The target is the bacterial toxin RelE.

Target sequence: MYELILSPDAEKALSKLQRSDRKLFKQIASAIDQLAGDPFLGKPLVENLKGFHSYRVRDYRILYEIENKFLRVLILQIQHRKEVYR

Starting nanobody, numbered sequentially along the chain: QVQLQESGGGLVQAGGSLRLSCAASGSTFRFTSAGWYRQAPGKEREQVAGIYFRSIIDYADSVKGRFTISRDNDTVYLQMNSLKPEDTAVYYCAATRGRISISPDGYDYWGQGTQVTVSS

Folding the sequences together gives this model.
Amino acid sequence: MYELILSPDAEKALSKLQRSDRKLFKQIASAIDQLAGDPFLGKPLVENLKGFHSYRVRDYRILYEIENKFLRVLILQIQHRKEVYR
Amino acid sequence: QVQLQESGGGLVQAGGSLRLSCAASGSTFRFTSAGWYRQAPGKEREQVAGIYFRSIIDYADSVKGRFTISRDNDTVYLQMNSLKPEDTAVYYCAATRGRISISPDGYDYWGQGTQVTVSS
Repeated sequence: MYELILSPDAEKALSKLQRSDRKLFKQIASAIDQLAGDPFLGKPLVENLKGFHSYRVRDYRILYEIENKFLRVLILQIQHRKEVYR
Repeated sequence: QVQLQESGGGLVQAGGSLRLSCAASGSTFRFTSAGWYRQAPGKEREQVAGIYFRSIIDYADSVKGRFTISRDNDTVYLQMNSLKPEDTAVYYCAATRGRISISPDGYDYWGQGTQVTVSS
């Protein structure tokens, strides 16, 4: 089981989802918790995003980093798929 | 060893208020997420409110607008206003470190519960 660390941006995004679409919030929170159990479920990214992983939930993606040596998963961004990486 | 202890339960008339508290003891415990659950006789335990990491808060529809979860370091609170007989239950505090879970199996620590009884 990996420890979850949420960036401020990821926390803000989850809070916004909880207020705007509680069902989607629960789906994404559940997915994030699944990543704590197996962070290799997501797709590893390449090129300028090498070292990061992506996991999709409906029209959203979860951008995260695995610190395998410390058994931590850093949830960096939760974005609608039409948005560019920020 | 971490132990959670609820306090603030009791008997109150409908329309009244109660404030529940939950504190950890035994060591320097820093939870990242906590929740309040309740269980009425013959019913399944249900989540009433959750506070996750610093600012993510969620409530059951049945208590939204009436109940408020908050935290102060290692203490978590549940302010219960406009209480109804349907709120009668044993209330449990739950906490975890490094998780975000809306299901009971995501919480590592549980209190023994405090009875809340709302008469009408």

All structures and outcomes here are computed, with each substitution's effect inferred from a predicted interface rather than measured.

Can I100P be regarded as beneficial for engagement of the target?

Prediction: No, it is strongly detrimental. In the starting design, I100 of the binder's CDR3 packs against A29 and I32 on a target helix. With proline, no reliable complex emerges. Proline has less hydrophobic reach and restricts the backbone, and either could unsettle this contact.

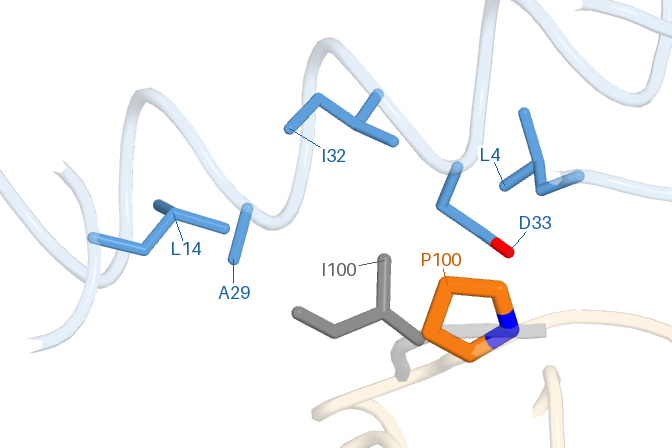
I100P near target A29 and I32, with the old side chain in gray, the new one in orange and target residues in blue. Only one of the repeated predictions is pictured each time, with dashes for its possible hydrogen bonds; the text counts only contacts that most of the models share.

What's the binding outcome of R54S?

Prediction: An improvement. R54 in CDR2 forms a salt bridge with target E11, whereas serine hydrogen bonds to E11 through both backbone and side chain. A short polar residue may hold this glutamate more snugly than a long, flexible one. The mutant becomes the current lead.

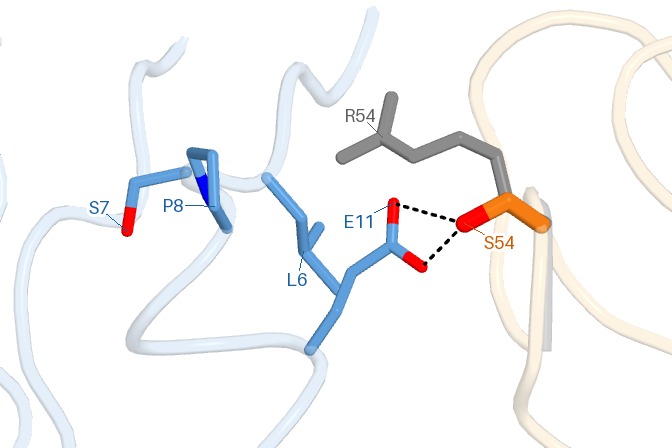
R54S with target L6, S7, P8 and E11.

Gain, loss or no change from R99H?

Prediction: A large loss. R99 in CDR3 pairs with target D33, while the shorter, mostly uncharged histidine rests against target L4. The binder's I100 also loses its packing on A29 and I32, so the cost may come from disturbing the neighbouring hydrophobic contact.

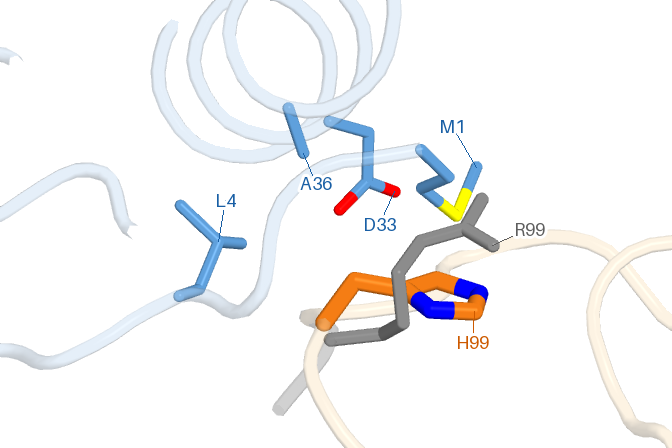
R99H with target M1, L4, D33 and A36.

Classify the effect of D58E on predicted interface affinity: enhancing, neutral, or detrimental?

Prediction: Strongly detrimental. D58 in CDR2 hydrogen bonds to target Q18, forms a salt bridge with R22, and packs against both and F25. Glutamate keeps the charge, yet the mutant has no dependable binding mode. One extra methylene probably misplaces the carboxylate in this closely fitted site.

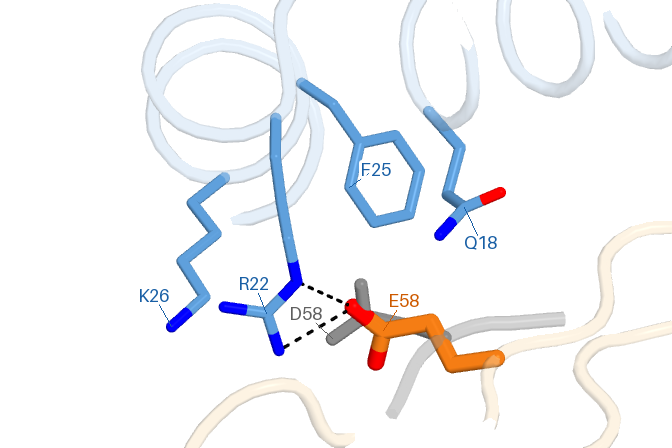
D58E with target Q18, R22, F25 and K26.

Is S101A beneficial for engagement of the target?

Prediction: Yes, it is beneficial. S101 in CDR3 only grazes target D33, but A101 hydrogen bonds to it through the backbone. The binder's Y52 gains packing on target F25, and its I102 on F25 and A29. Removing the hydroxyl may let the loop settle closer, apparently outweighing the loss of the salt bridge from binder R99 to D33. The current lead now carries R54S+S101A.

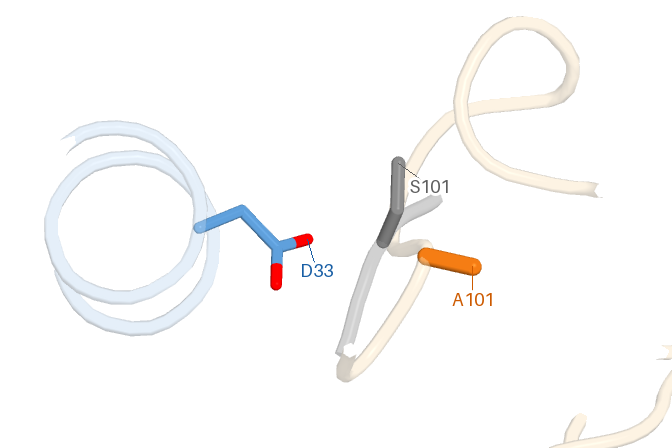
S101A beside target D33.

What's the binding outcome of I102V?

Prediction: No meaningful shift. I102 in CDR3 lies against target F25, K26, A29 and S30, with a backbone hydrogen bond to D33. Valine keeps the packing on F25, A29 and S30 but gives up the rest. Meanwhile, target K26 gains a hydrogen bond from the binder's framework Q47 and a salt bridge with its D58, which may compensate. The current lead stays.

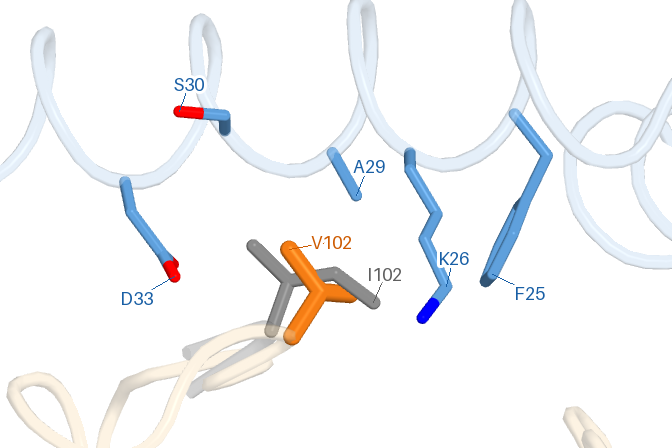
I102V with target F25, K26, A29, S30 and D33.

Gain, loss or no change from I102P?

Prediction: No appreciable change. Proline gives up isoleucine's contacts with target F25 and D33, still packs on K26, A29 and S30, and adds a backbone hydrogen bond to K26. Binder Q47 and D58 again engage K26, and binder R99 hydrogen bonds to the backbone of target Y2. The exchanges seem to balance, and the substitution is not kept.

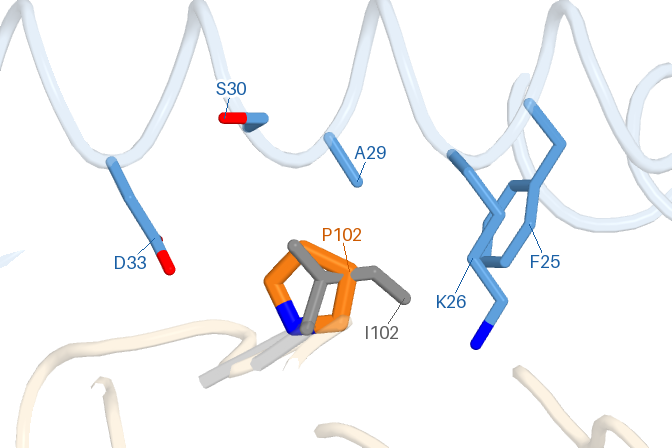
I102P with target F25, K26, A29, S30 and D33.

Is F53K enhancing, neutral, or detrimental for predicted affinity?

Prediction: Strongly detrimental. F53 in CDR2 covers L4 and L6 on a target strand. Lysine instead forms a salt bridge with target E11, and binder S54 loses its hydrogen bonds to that residue. Binder Y52 also shifts from target F25 to L6. The new charge pair seems a poor trade for an aromatic ring on two leucines.

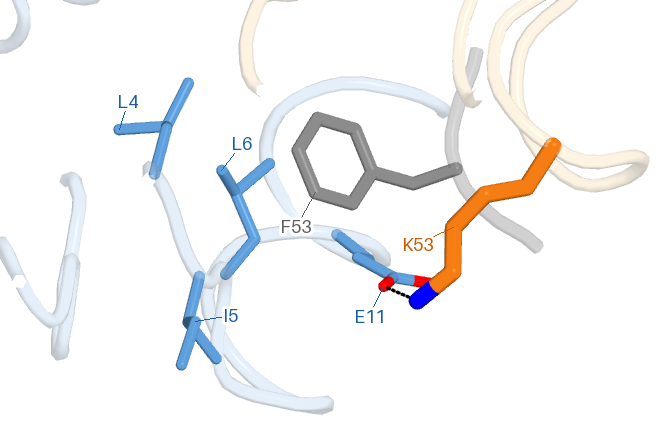
F53K with target L4, I5, L6 and E11.

Can R99Y+A101K be regarded as beneficial for engagement of the target?

Prediction: No, the pair is highly detrimental. In the current lead's CDR3, R99 lightly brushes target M1, L4, D33 and A36, while the backbone of A101 bonds to D33. The mutant cannot be placed with confidence. An aromatic ring and a long lysine on either side of I100 could distort the loop, but their effects cannot be separated.

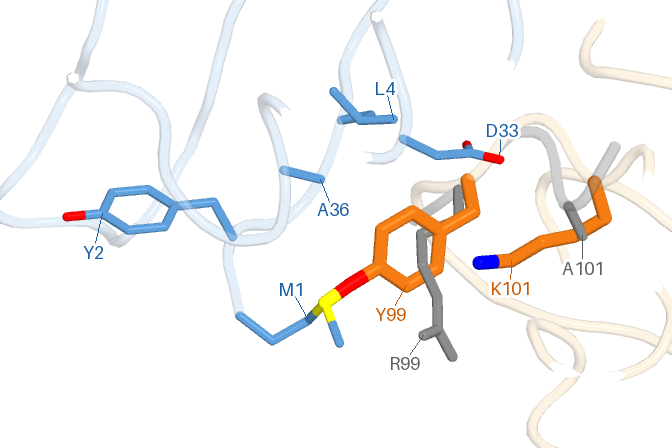
R99Y+A101K with target M1, Y2, L4, D33 and A36.

What's the binding outcome of F53V?

Prediction: A large reduction. Where phenylalanine packs on target L4 and L6, valine makes only glancing contact with L6 and E11. Binder S55 loses its hydrogen bonds to target E11 and S15, although binder I56 and I57 gain contacts around Q18. Together with F53K, this suggests that the position needs a side chain both hydrophobic and large.

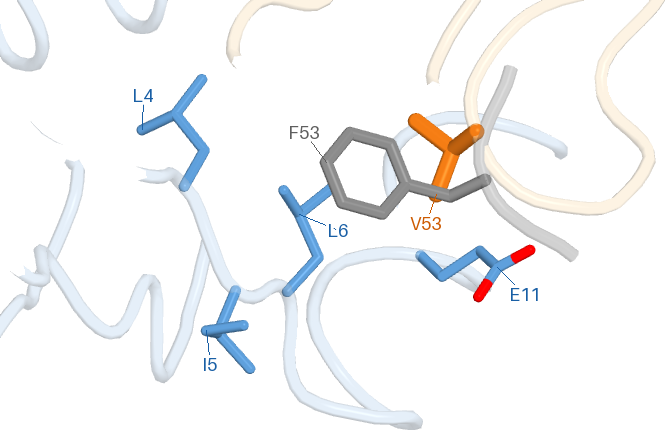
F53V with target L4, I5, L6 and E11.

Gain, loss or no change from I56L+I102R?

Prediction: A heavy loss. I56 in CDR2 nestles against target E11, L14 and F25, and binder I102 covers the helix from F25 to S30. No credible complex is found for the mutant. Leucine's different branching may fit poorly, or arginine may be repelled by target K26, but neither substitution is tested alone.

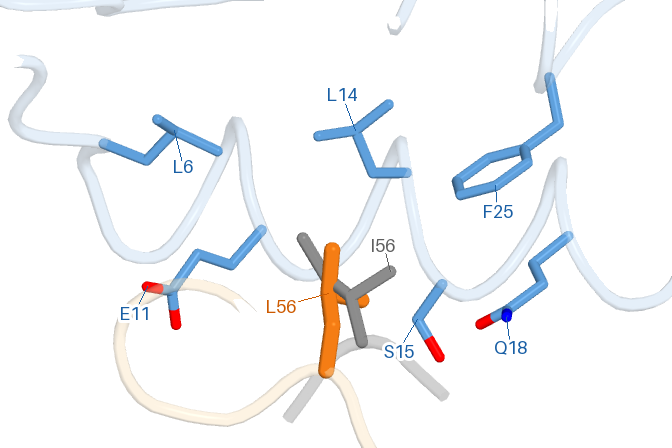
I56L with target E11, L14, S15, Q18 and F25.

Classify the effect of T96V+I102P on predicted interface affinity: enhancing, neutral, or detrimental?

Prediction: Enhancing. Position 96 in CDR3 has no stable target contact as either threonine or valine. P102 again trades contacts with target F25 and D33 for a backbone bond to K26. Binder Q47 and D58 engage K26, and binder R99 packs on D33. Since I102P alone is neutral, the gain appears to need T96V, by itself or with the proline, though the contacts do not show why. Both substitutions join the current lead.

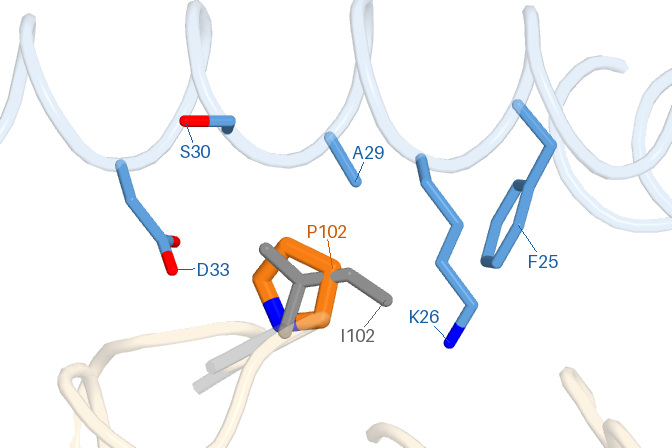
I102P with target F25, K26, A29, S30 and D33.

Is D58N beneficial for engagement of the target?

Prediction: No, it is strongly detrimental. Binder D58 now forms salt bridges with both R22 and K26 of the target. Asparagine, similar in size but neutral, keeps only the contacts with Q18. Binder Q47 loses its bonds to R22 and K26, and binder R97 its salt bridge with target E3. R22 pairs with binder D61 instead, close to the like charge of binder K64. The negative charge at 58 appears to organize this whole network.

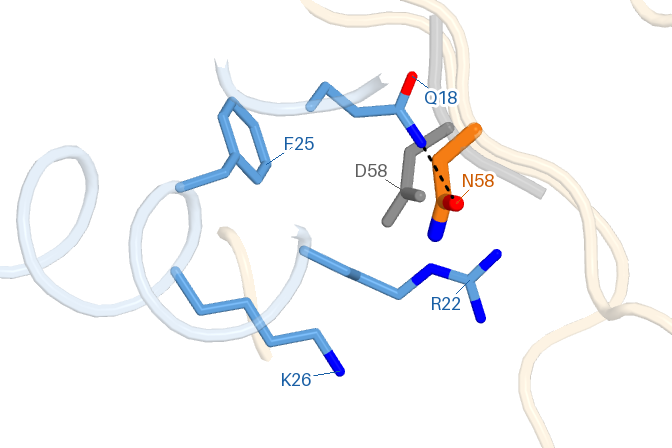
D58N with target Q18, R22, F25 and K26.

What's the binding outcome of I56P+R99E?

Prediction: A steep reduction. Binder I56 packs on target E11, L14 and F25, and binder R99 on D33, whereas the mutant has no trustworthy pose. Proline could deform CDR2, and glutamate could be repelled by D33. Either or both may be responsible.

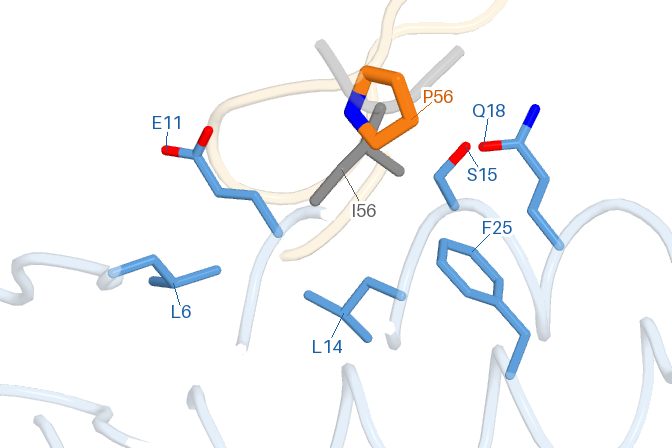
I56P with target E11, L14, S15, Q18 and F25.

Gain, loss or no change from D58E+P102L?

Prediction: A large loss. Binder E58 keeps aspartate's salt bridge with target K26 and its packing on Q18 and F25, but loses R22 and the hydrogen bond to Q18. L102 packs much as proline does, without the backbone bond to K26. Binder Q47 also lets go of R22 and K26. D58E is the likelier cause, given its result alone on an earlier lead, though P102L may contribute.

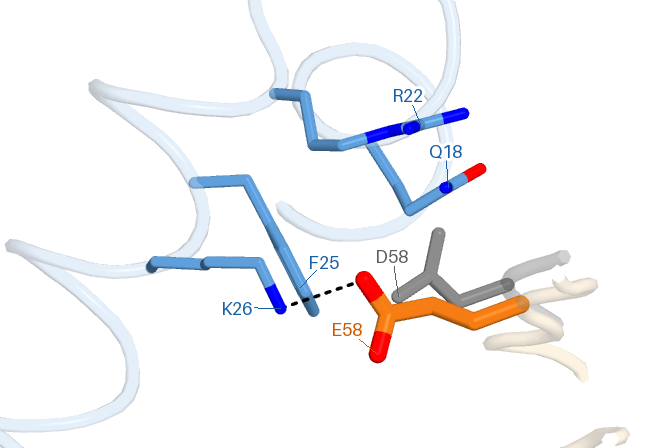
D58E with target Q18, R22, F25 and K26.

Is I57T enhancing, neutral, or detrimental for predicted affinity?

Prediction: Neutral. Position 57 in CDR2 only skims target Q18 with either side chain, which probably explains the tolerance. Binder S55 loses its backbone bond to target S15 at no evident cost, and the current lead stays.

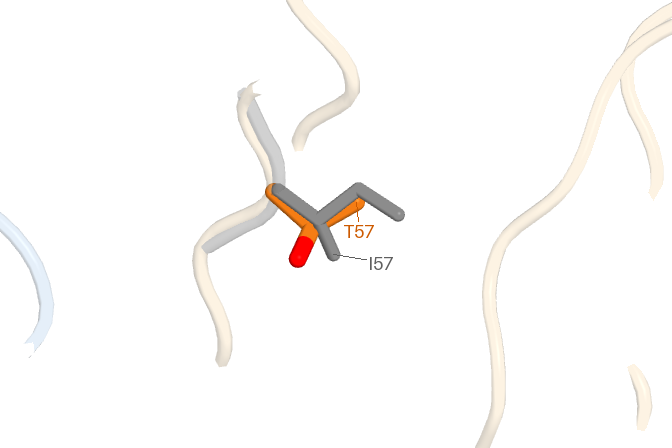
I57T, with no target residue near enough to be drawn.

The best design carries R54S+T96V+S101A+I102P. It has a confidently modelled interface and is predicted to bind far better than the starting nanobody.

Final sequence: QVQLQESGGGLVQAGGSLRLSCAASGSTFRFTSAGWYRQAPGKEREQVAGIYFSSIIDYADSVKGRFTISRDNDTVYLQMNSLKPEDTAVYYCAAVRGRIAPSPDGYDYWGQGTQVTVSS

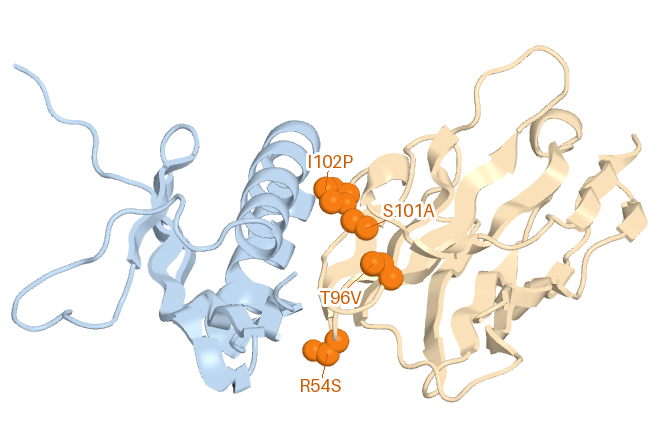
The whole final complex, with the target in pale blue, the binder in pale orange and side chains that differ from the start as orange spheres.

Against RelE, the predictions favor hydrophobic packing bordered by short, well-placed polar groups. In CDR2, they favor a large aromatic residue at 53 over target L4 and L6, serines at 54 and 55 bonding to E11, and aspartate at 58 facing Q18, R22 and K26. Isoleucine at 56 covers target L14 and F25, though its replacements are tested only in pairs.

In CDR3, they favor arginine at 99, isoleucine at 100 against target A29 and I32, and a small alanine at 101 whose backbone reaches D33. Position 102 accepts isoleucine, valine or proline, and valine at 96 helps when paired with that proline. The predictions argue against a small or charged residue at 53, a longer or uncharged one at 58, histidine at 99 and proline at 100.